# Reading an antibody interface on ribosomal protein bS16

The target is bS16, a protein of the bacterial small ribosomal subunit: MLKIKLARIGKKAQPQYHVVVIEDRTKSGTDHVEEIGYYNPLSKDKELRIDMKSYNSWLAKGARPTDTVRSLALRLSKVTK

The starting design is an antibody Fv: VH: QVQLVQSGAEVKKPGSSVKVSCKASGGSISGSKISWVRQAPGQGLEWMGWIRPHSGSTNYAQKFQGRVIITADESSNTAYMELNSLKSEDTAVYYCAKDETYYDKDDPGNLATVMAIWGQGTMVTVSS VL: DIVLTQTPLSLPVSLGDQASISCRSSQSLDGSNGPSSLHWYLQKPGQSPKLLIYKISNRFSGVPDRFSGSGSGTDFTLKISRVEAEDLGVYFCSQYSLFGPNTFGAGTKLELK

Predicted complex (target, then binder):
Amino acid sequence: MLKIKLARIGKKAQPQYHVVVIEDRTKSGTDHVEEIGYYNPLSKDKELRIDMKSYNSWLAKGARPTDTVRSLALRLSKVTK
Amino acid sequence: QVQLVQSGAEVKKPGSSVKVSCKASGGSISGSKISWVRQAPGQGLEWMGWIRPHSGSTNYAQKFQGRVIITADESSNTAYMELNSLKSEDTAVYYCAKDETYYDKDDPGNLATVMAIWGQGTMVTVSS
Amino acid sequence: DIVLTQTPLSLPVSLGDQASISCRSSQSLDGSNGPSSLHWYLQKPGQSPKLLIYKISNRFSGVPDRFSGSGSGTDFTLKISRVEAEDLGVYFCSQYSLFGPNTFGAGTKLELK
């Protein structure tokens, strides 16, 4: 099952995230992970970037975003016109 | 094991175009970026652009904007780079490279994405 | 664009020597480009670049433990504890960008004296 979720890339005290497409087929596997975004909740502007063309394309193929990712993507859709 | 195989060497005249192919085997080109990187004789590596084959999303280096077109065809598992209005300065080896994502061994909750898989390169010679 | 400056550009060695290669970025790699996005490649004559170290310090599969990477912010180092003949070639540092251009250092040629 394809999912779109946040993956932590920062230190424990300073978490930063990539928005990743992952196949939840194996516990050890990252062979099918694509990184499509970046989220820094602790930065001054709470930096958020998602390749929305890729995000929507993965949704069309049945990828399931987490509630958090869905909310972040919606935020970008409202700001970017 | 994903492998990238590129089309053969080409000799072109100034002002013409070249289109280099990059076919993946042992895995899909979908779900990762494919970059094109060139290397002029005796020179370093120069990133030209990438494509996300699944969506068609692209980014081109400013130097090549307007001259390069990167495309992908998921059904043939192949990416393409077309460079227009060739000049002698475009003589180089052109590589495709596929991103892969790995765990950070010091913090397995973290991921790293890197251009890990490279094609064999395609020599393009631009001469009168 | 992030500029990567490698020093030295040429590094003559004898087999068994230690070797150290520096890569300095024009801006911190901690931040909007994602932390620790610096990688190292080795290109042997007539070959494509091969991934050596990813995310500063992670040795790629099959890379001997005589190779190590370190650094943070703008300063990064690749070290080879005992140079072997198979280690000769050109080393490139590279910056990975999720949305923007990837960039490369100019390369360091590791060659026999």
């Amino acid at each position: 099952m394809l999912k779109i979720k946040l993956a932590r890339i920062g230190k424990k005290a300073q978490p930063q995230y990539h928005v990743v497409v992952i196949e939840d087929r194996t516990k050890s596997g990252t062979d099918h992970v694509e990184e499509i975004g970046y989220y820094n909740p602790l930065s001054k502007d709470k930096e958020l970037r998602i390749d929305m063309k890729s995000y929507n394309s993965w949704l069309a193929k049945g990828a399931r975003p987490t509630d958090t990712v869905r909310s972040l993507a919606l935020r970008l859709s409202k700001v970017t016109k | 094991q994903v492998q990238l195989v590129q089309s053969g060497a080409e000799v072109k005249k100034p002002g013409s175009s070249v289109k280099v192919s990059c076919k993946a085997s042992g895995g899909s080109i979908s779900g990762s970026k494919i970059s094109w990187v060139r290397q002029a004789p005796g020179q370093g590596l120069e990133w030209m652009g990438w494509i996300r084959p699944h969506s068609g999303s692209t980014n081109y280096a400013q130097k090549f904007q307007g001259r390069v077109i990167i495309t992908a065809d998921e059904s043939s598992n192949t990416a393409y780079m077309e460079l227009n209005s060739l000049k002698s300065e475009d003589t180089a080896v052109y590589y495709c490279a596929k991103d892969e994502t790995y765990y950070d061994k010091d913090d397995p909750g973290n991921l790293a994405t890197v251009m890990a898989i490279w094609g064999q390169g395609t020599m393009v010679t631009v001469s009168s | 664009d992030i500029v990567l400056t490698q020093t030295p550009l040429s590094l003559p060695v004898s087999l068994g020597d230690q070797a150290s290669i520096s890569c300095r970025s024009s801006q911190s790699l901690d931040g909007s480009n994602g932390p620790s996005s610096l990688h190292w490649y080795l290109q042997k004559p007539g070959q494509s670049p091969k991934l050596l170290i990813y995310k500063i310090s992670n040795r790629f599969s099959g890379v001997p433990d005589r190779f190590s990477g370190s650094g943070s912010g703008t300063d990064f180092t690749l070290k080879i504890s005992r140079v072997e003949a198979e280690d000769l070639g050109v080393y490139f540092c590279s910056q990975y960008s999720l949305f923007g251009p990837n960039t490369f250092g100019a390369g360091t040629k590791l060659e026999l004296k």

In the starting model, the antibody covers an acidic stretch of target strands around Glu34, Glu35 and Asp51, and a neighbouring helix carrying Trp58 and Lys61. All structures here are computed, as is every verdict on whether binding rises, falls or holds; nothing is measured.

Numbering runs sequentially along each chain. Antibody residues carry VH or VL, and unprefixed residues belong to the target. Each trial is compared with the baseline, the best design so far.

## CDR-H3 and CDR-H1

How is predicted binding affected by VH Tyr103→Arg? It isn't, really. The tyrosine has no steady partner, and the arginine only grazes Thr30. The new charge finds nothing to pair with, and the baseline stays.

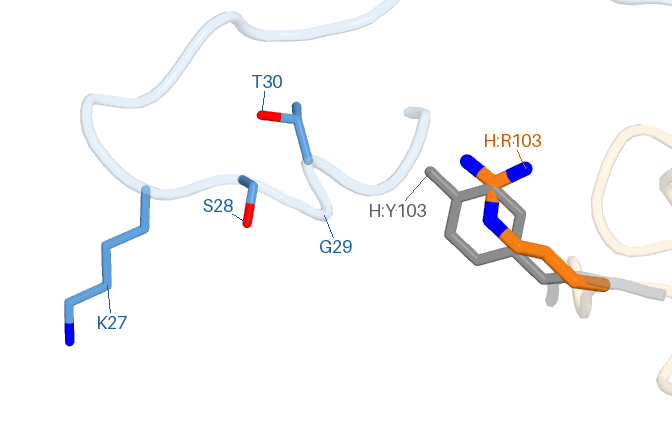
VH Tyr103→Arg near Thr30, with the old side chain gray, the new one orange and target residues blue. Throughout, dashed lines are the polar contacts of just the one model drawn; the text follows the consensus of the predictions, so the two can differ.

In which direction does VH Gly31→Tyr shift predicted affinity? Upward. Glycine has no side chain and merely skims Val33, Glu34 and Trp58, whereas tyrosine rests against Leu2, His32 and Trp58. Its ring probably covers a partly hydrophobic surface that was left open. This design becomes the baseline.

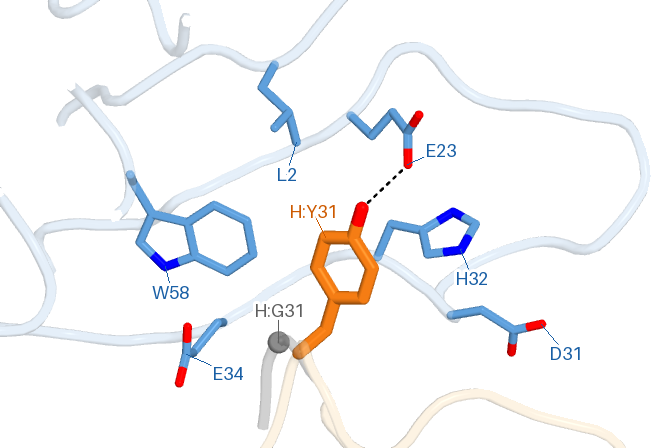
VH Gly31→Tyr with Leu2, His32 and Trp58.

How does VH Tyr31→Trp + VL Ser32→Lys rate for binding? Neutral, most likely, in the model. Tryptophan keeps the tyrosine's partners and spreads onto Val21, Ile22, Glu23 and Val33. The lysine, like the serine, hardly reaches Glu47. A wider footprint need not mean a better design, and neither swap is kept.

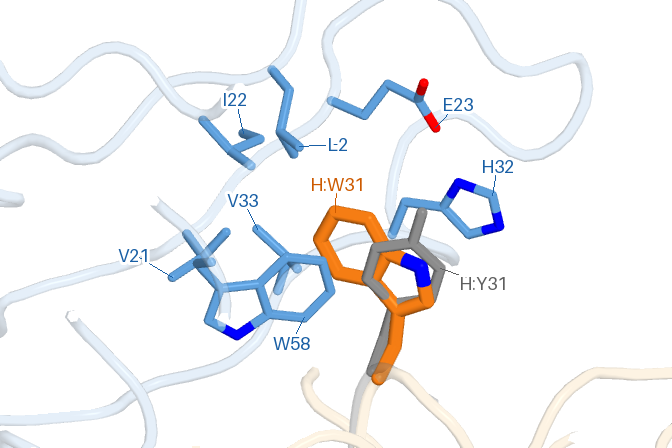
VH Tyr31→Trp among Leu2, Ile22, Glu23, His32 and Trp58.

What does VH Tyr103→Leu do to computed binding? It weakens it, so tyrosine stays. Neither side chain holds a steady contact with the target, and the contacts leave this loss unexplained.

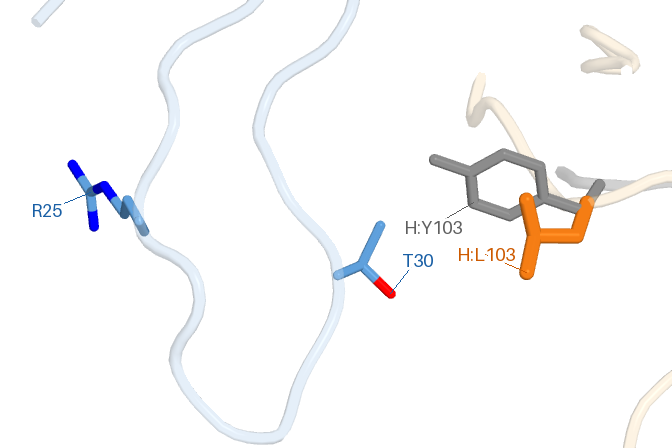
VH Tyr103→Leu with Arg25 and Thr30.

## The light-chain loops and their VH neighbours

Which way should affinity move with VH Leu111→Ile + VL Asn33→Pro + VL Ser37→Tyr? Upward, by prediction, and all three enter the baseline. The leucine's faint contacts give way to isoleucine packing on Glu35. The proline brushes Tyr38 as well as Glu47, which the asparagine also grazed. Where serine had no steady partner, VL Tyr37 lies against Glu35 and hydrogen-bonds to it and His18.

Elsewhere, VH Tyr103 settles on Val33 and VH Lys105 forms a salt bridge with Asp24. The new tyrosine's reach and hydroxyl are a plausible source of the gain, but the swaps arrive together and none can claim it alone.

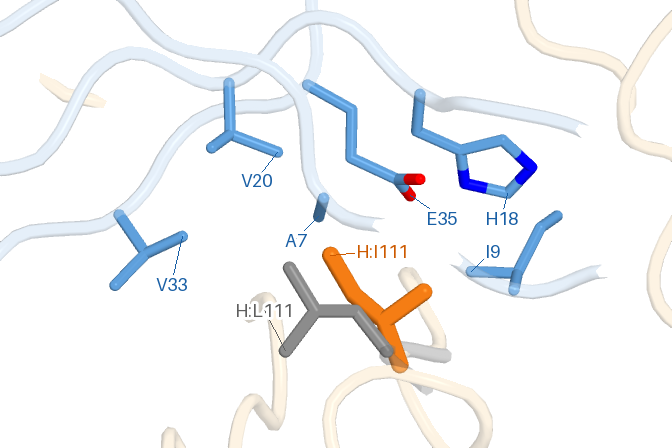
VH Leu111→Ile with Ala7, Ile9, His18, Val20 and Glu35.

What is the verdict on VH Pro108→Asp + VH Gly109→Ser + VL Phe99→Lys? Likely harmful to modelled binding, and the set is dropped. The aspartate improves on proline's glancing contacts, pairing with Lys5 and packing on Ala7, while the serine stays as marginal as the glycine.

VL Phe99, however, lay across Gly37, Tyr38, Arg49, Ile50 and Asp51. Lysine gives that up and puts a positive charge beside Arg49, and the VH Lys105 bridge to Asp24 also goes. These costs may outweigh the new ion pair.

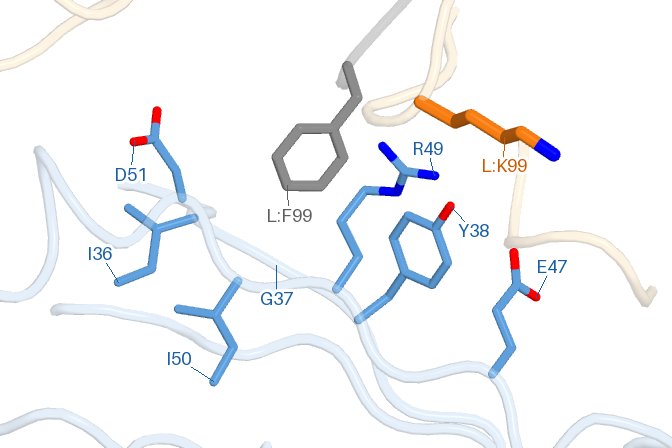
VL Phe99→Lys with Gly37, Tyr38, Arg49, Ile50 and Asp51.

How does predicted binding respond to VH Ser55→Gln + VL Leu98→Thr? Very negatively; the baseline holds. Glutamine keeps the serine's packing on Ser54 but loses Lys53. Threonine hydrogen-bonds to Glu35 and trades leucine's contact with Gly37 for Ile36.

Although the VL Gly34 backbone gains a bond to Glu47, VH Ser57 releases Asp51, VH Ile111 leaves Glu35 and VL Pro35 leaves His18. The fit seems disturbed across several loops, and either swap could be responsible.

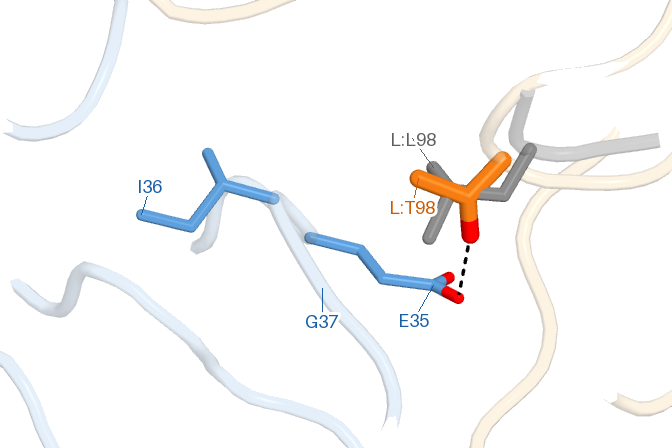
VL Leu98→Thr beside Glu35, Ile36 and Gly37.

Where does VH Ser55→Pro + VH Ser57→Asp + VH Lys105→Ser send computed affinity? Downward, so none is retained. Proline shifts from the serine's partners, Lys53 and Ser54, to the target's Ser57. Aspartate replaces a hydrogen bond to Asp51 with a like charge beside it, and VH Ser105 no longer reaches Asp24. VH Arg52 also loses its bond to the Glu35 backbone. Repulsion and lost polar contacts are both reasonable suspects.

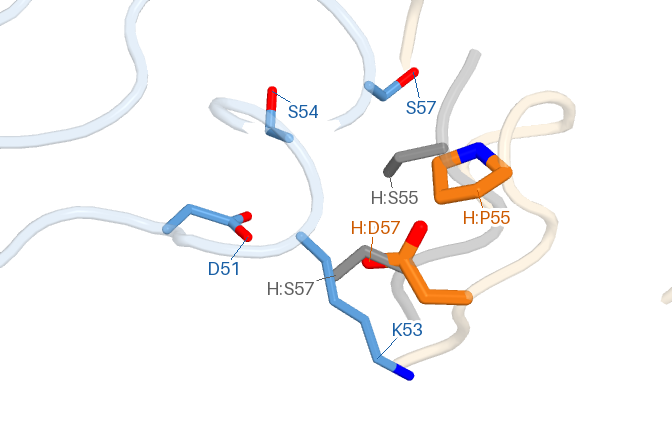
VH Ser55→Pro + VH Ser57→Asp with the target's Asp51, Lys53, Ser54 and Ser57.

How would you rate VL Leu98→Arg? Probably harmful, according to the prediction, so leucine remains. Arginine makes a salt bridge with Glu35 but gives up leucine's packing on Gly37. Meanwhile VL Pro35 moves from His18 to Ile9, VH Tyr31 loses a hydrogen bond to Glu23, and VH Lys105 loses Asp24. The inference is that a compact nonpolar side chain fits here better than a long one with a complementary charge.

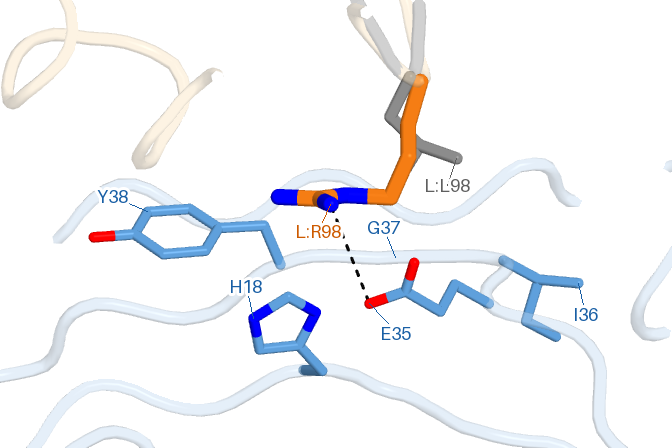
VL Leu98→Arg with His18, Glu35, Gly37 and Tyr38.

## Around the CDR-H3 contact patch

How is modelled binding affected by VH Trp50→Tyr + VH Lys105→Gln? Positively, and the pair joins the baseline. The tryptophan only skimmed Asp51, and the tyrosine has no steady contact. Glutamine exchanges lysine's salt bridge for hydrogen bonds to both Lys5 and Asp24, and packs on Ile22, while VH Tyr31 loses its bond to Glu23.

An amide can donate and accept hydrogen bonds, which may suit a spot with both charges nearby. Still, an indirect benefit from VH Tyr50 cannot be excluded.

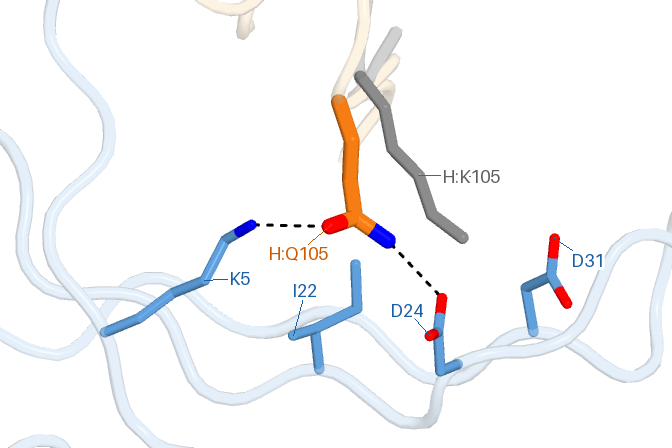
VH Lys105→Gln with Lys5, Ile22 and Asp24.

Which direction does predicted affinity take with VH Ile111→Asn + VL Pro35→Ile? Downward, and both are discarded. VH Ile111 packed on Ile9 and Glu35, but asparagine just brushes Ala7. The proline sat against His18 and Tyr38, and its replacement finds no steady partner. VH Glu74 also loses its salt bridge to Lys61, and VH Gln105 leaves Lys5 and Ile22. Lost packing at either swapped position could contribute.

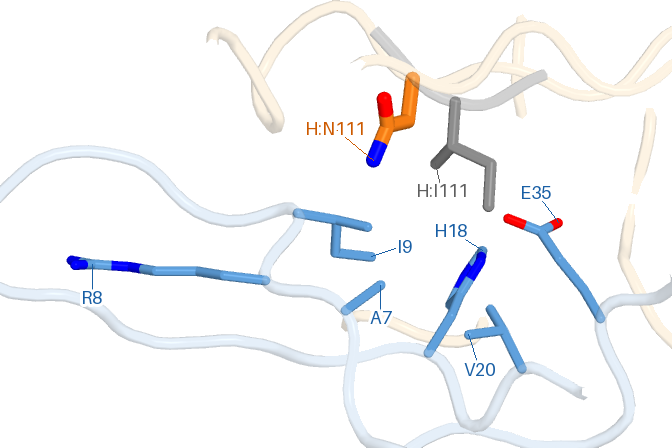
VH Ile111→Asn with Ala7, Ile9 and Glu35.

What should we make of VH Tyr31→Gly? It most likely harms computed binding, so tyrosine stays. Packing on Leu2, His32 and Trp58 shrinks to glancing contacts, and VH Tyr103 comes off Ala7, Ile22 and Val33. New hydrogen bonds to Gln16 and the Ile9 backbone apparently fail to compensate. This reversal supports the value of a substantial side chain here.

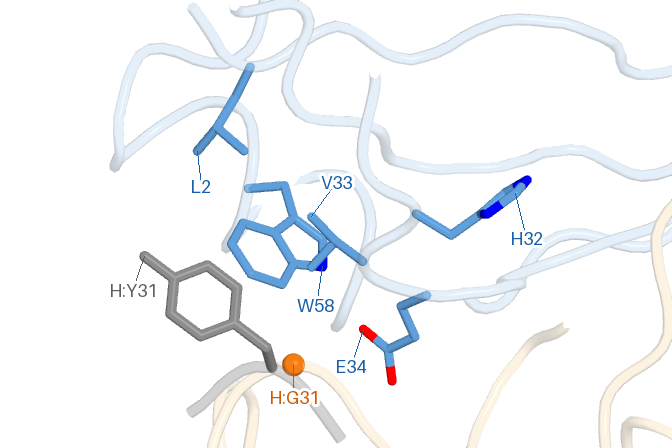
VH Tyr31→Gly with Leu2, His32, Val33 and Trp58.

And what does VH Tyr31→Arg do to predicted binding? Very little, and the baseline is unchanged. Arginine drops His32 but still packs on Leu2 and Trp58, and adds a salt bridge to Glu23. Tyrosine, tryptophan and arginine all cover Leu2 and Trp58, which suggests that reaching this surface matters more than having a ring.

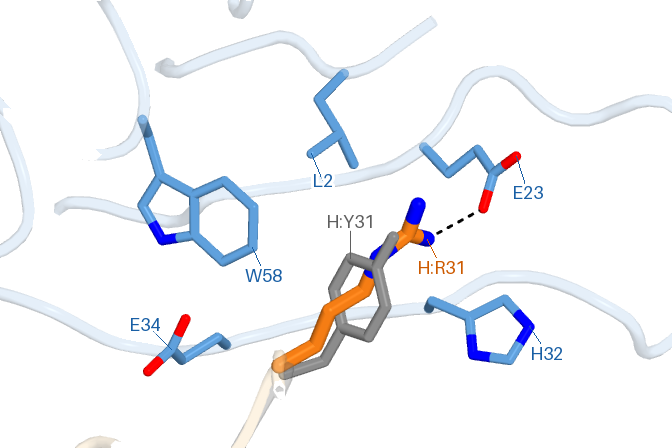
VH Tyr31→Arg with Leu2, Glu23, His32 and Trp58.

## The acidic strands and their surroundings

Which way does VH Arg52→Tyr push computed affinity? Steeply downward, so arginine is kept. Arginine bridges to both Glu34 and Asp51, bonds to the Glu35 backbone and packs on Ile36. Tyrosine preserves the backbone bond and leans on Glu34, but cannot supply the charge, which is probably the main loss. Despite some new contacts elsewhere, VH Glu74 releases Lys61 and VH Tyr103 leaves Ala7 and Ile22.

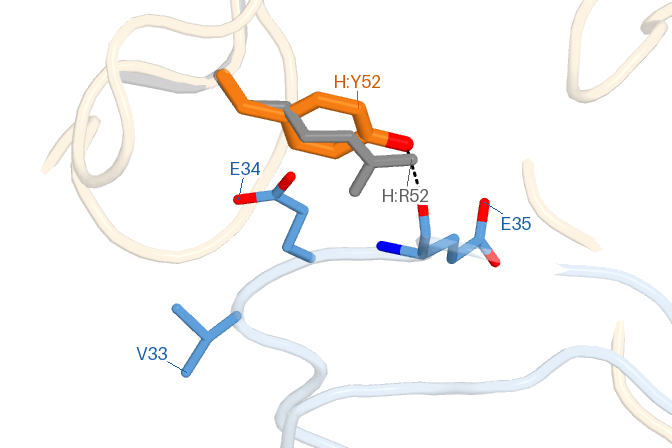
VH Arg52→Tyr with Val33, Glu34 and Glu35, the old binder laid onto the new pose.

How does VH Arg52→Asn + VL Phe99→Trp rate? Harmful to predicted binding, most likely, and neither is adopted. Asparagine reduces the arginine's network to a hydrogen bond with Glu34. Tryptophan keeps Gly37, Arg49 and Ile50 but misses phenylalanine's Tyr38 and Asp51. VH Ser55 and VH Ser57 lose their bonds to Ser54 and Asp51, respectively. The result fits a need for arginine's charge, although the tryptophan's share is unknown.

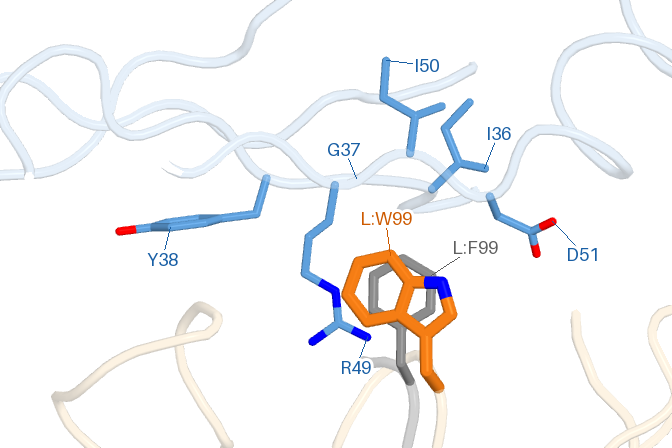
VL Phe99→Trp with Gly37, Tyr38, Arg49, Ile50 and Asp51.

How is computed binding affected by VH Tyr103→Asp? Negatively, so tyrosine remains. In this baseline its ring packs on Ala7, Ile22 and Val33, while aspartate makes no steady contact. VH Tyr31 also slips off Leu2 and His32, and VH Gln105 loses Lys5. A short, charged side chain seems ill suited to that hydrophobic patch. The neutral arginine result came before this packing existed, a reminder that a position's role can change with its surroundings.

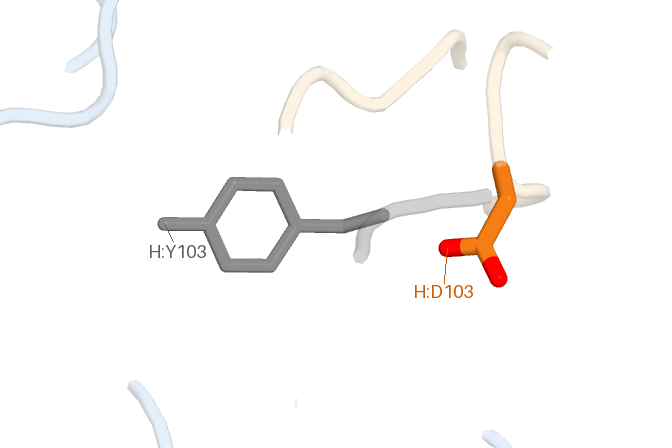
VH Tyr103→Asp, the old binder laid onto the new pose, with no target residue close enough to draw.

## What bS16 asks of a binder

The best design carries VH Gly31→Tyr + VH Trp50→Tyr + VH Lys105→Gln + VH Leu111→Ile + VL Asn33→Pro + VL Ser37→Tyr. Its interface is modelled with confidence, and it is predicted to bind far better than the start.

Its sequence is: VH: QVQLVQSGAEVKKPGSSVKVSCKASGGSISYSKISWVRQAPGQGLEWMGYIRPHSGSTNYAQKFQGRVIITADESSNTAYMELNSLKSEDTAVYYCAKDETYYDQDDPGNIATVMAIWGQGTMVTVSS VL: DIVLTQTPLSLPVSLGDQASISCRSSQSLDGSPGPSYLHWYLQKPGQSPKLLIYKISNRFSGVPDRFSGSGSGTDFTLKISRVEAEDLGVYFCSQYSLFGPNTFGAGTKLELK

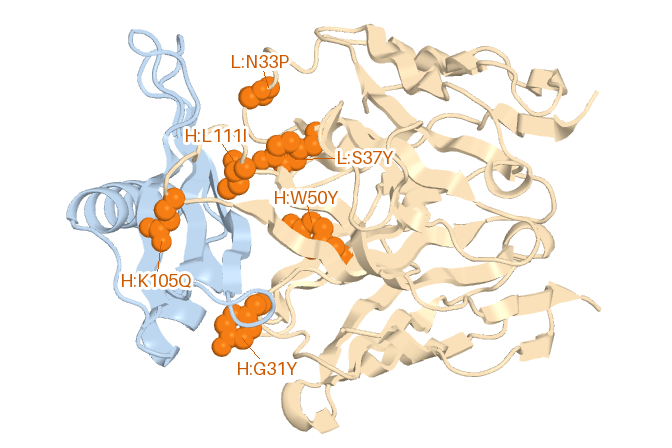
The whole final complex, target pale blue and binder pale orange, with side chains that differ from the start as orange spheres.

The predictions favor arginine at VH 52, paired with Glu34 and Asp51, and a large side chain at VH 31 covering Leu2 and Trp58. They also favor tyrosine at VH 103 over Ala7, Ile22 and Val33, and leucine at VL 98 against Glu35 and Gly37.

With less certainty, since these positions changed only in combination, they favor packing by VL Phe99, VL Pro35 and VH Ile111. The same caution applies to the hydrogen bonds of VL Tyr37 with His18 and Glu35, VH Gln105 with Lys5 and Asp24, VH Ser55 with Ser54, and VH Ser57 with Asp51.

They argue against removing the charge at VH 52, placing a positive charge beside Arg49 or a negative one beside Asp51, and giving up snug packing for a new salt bridge.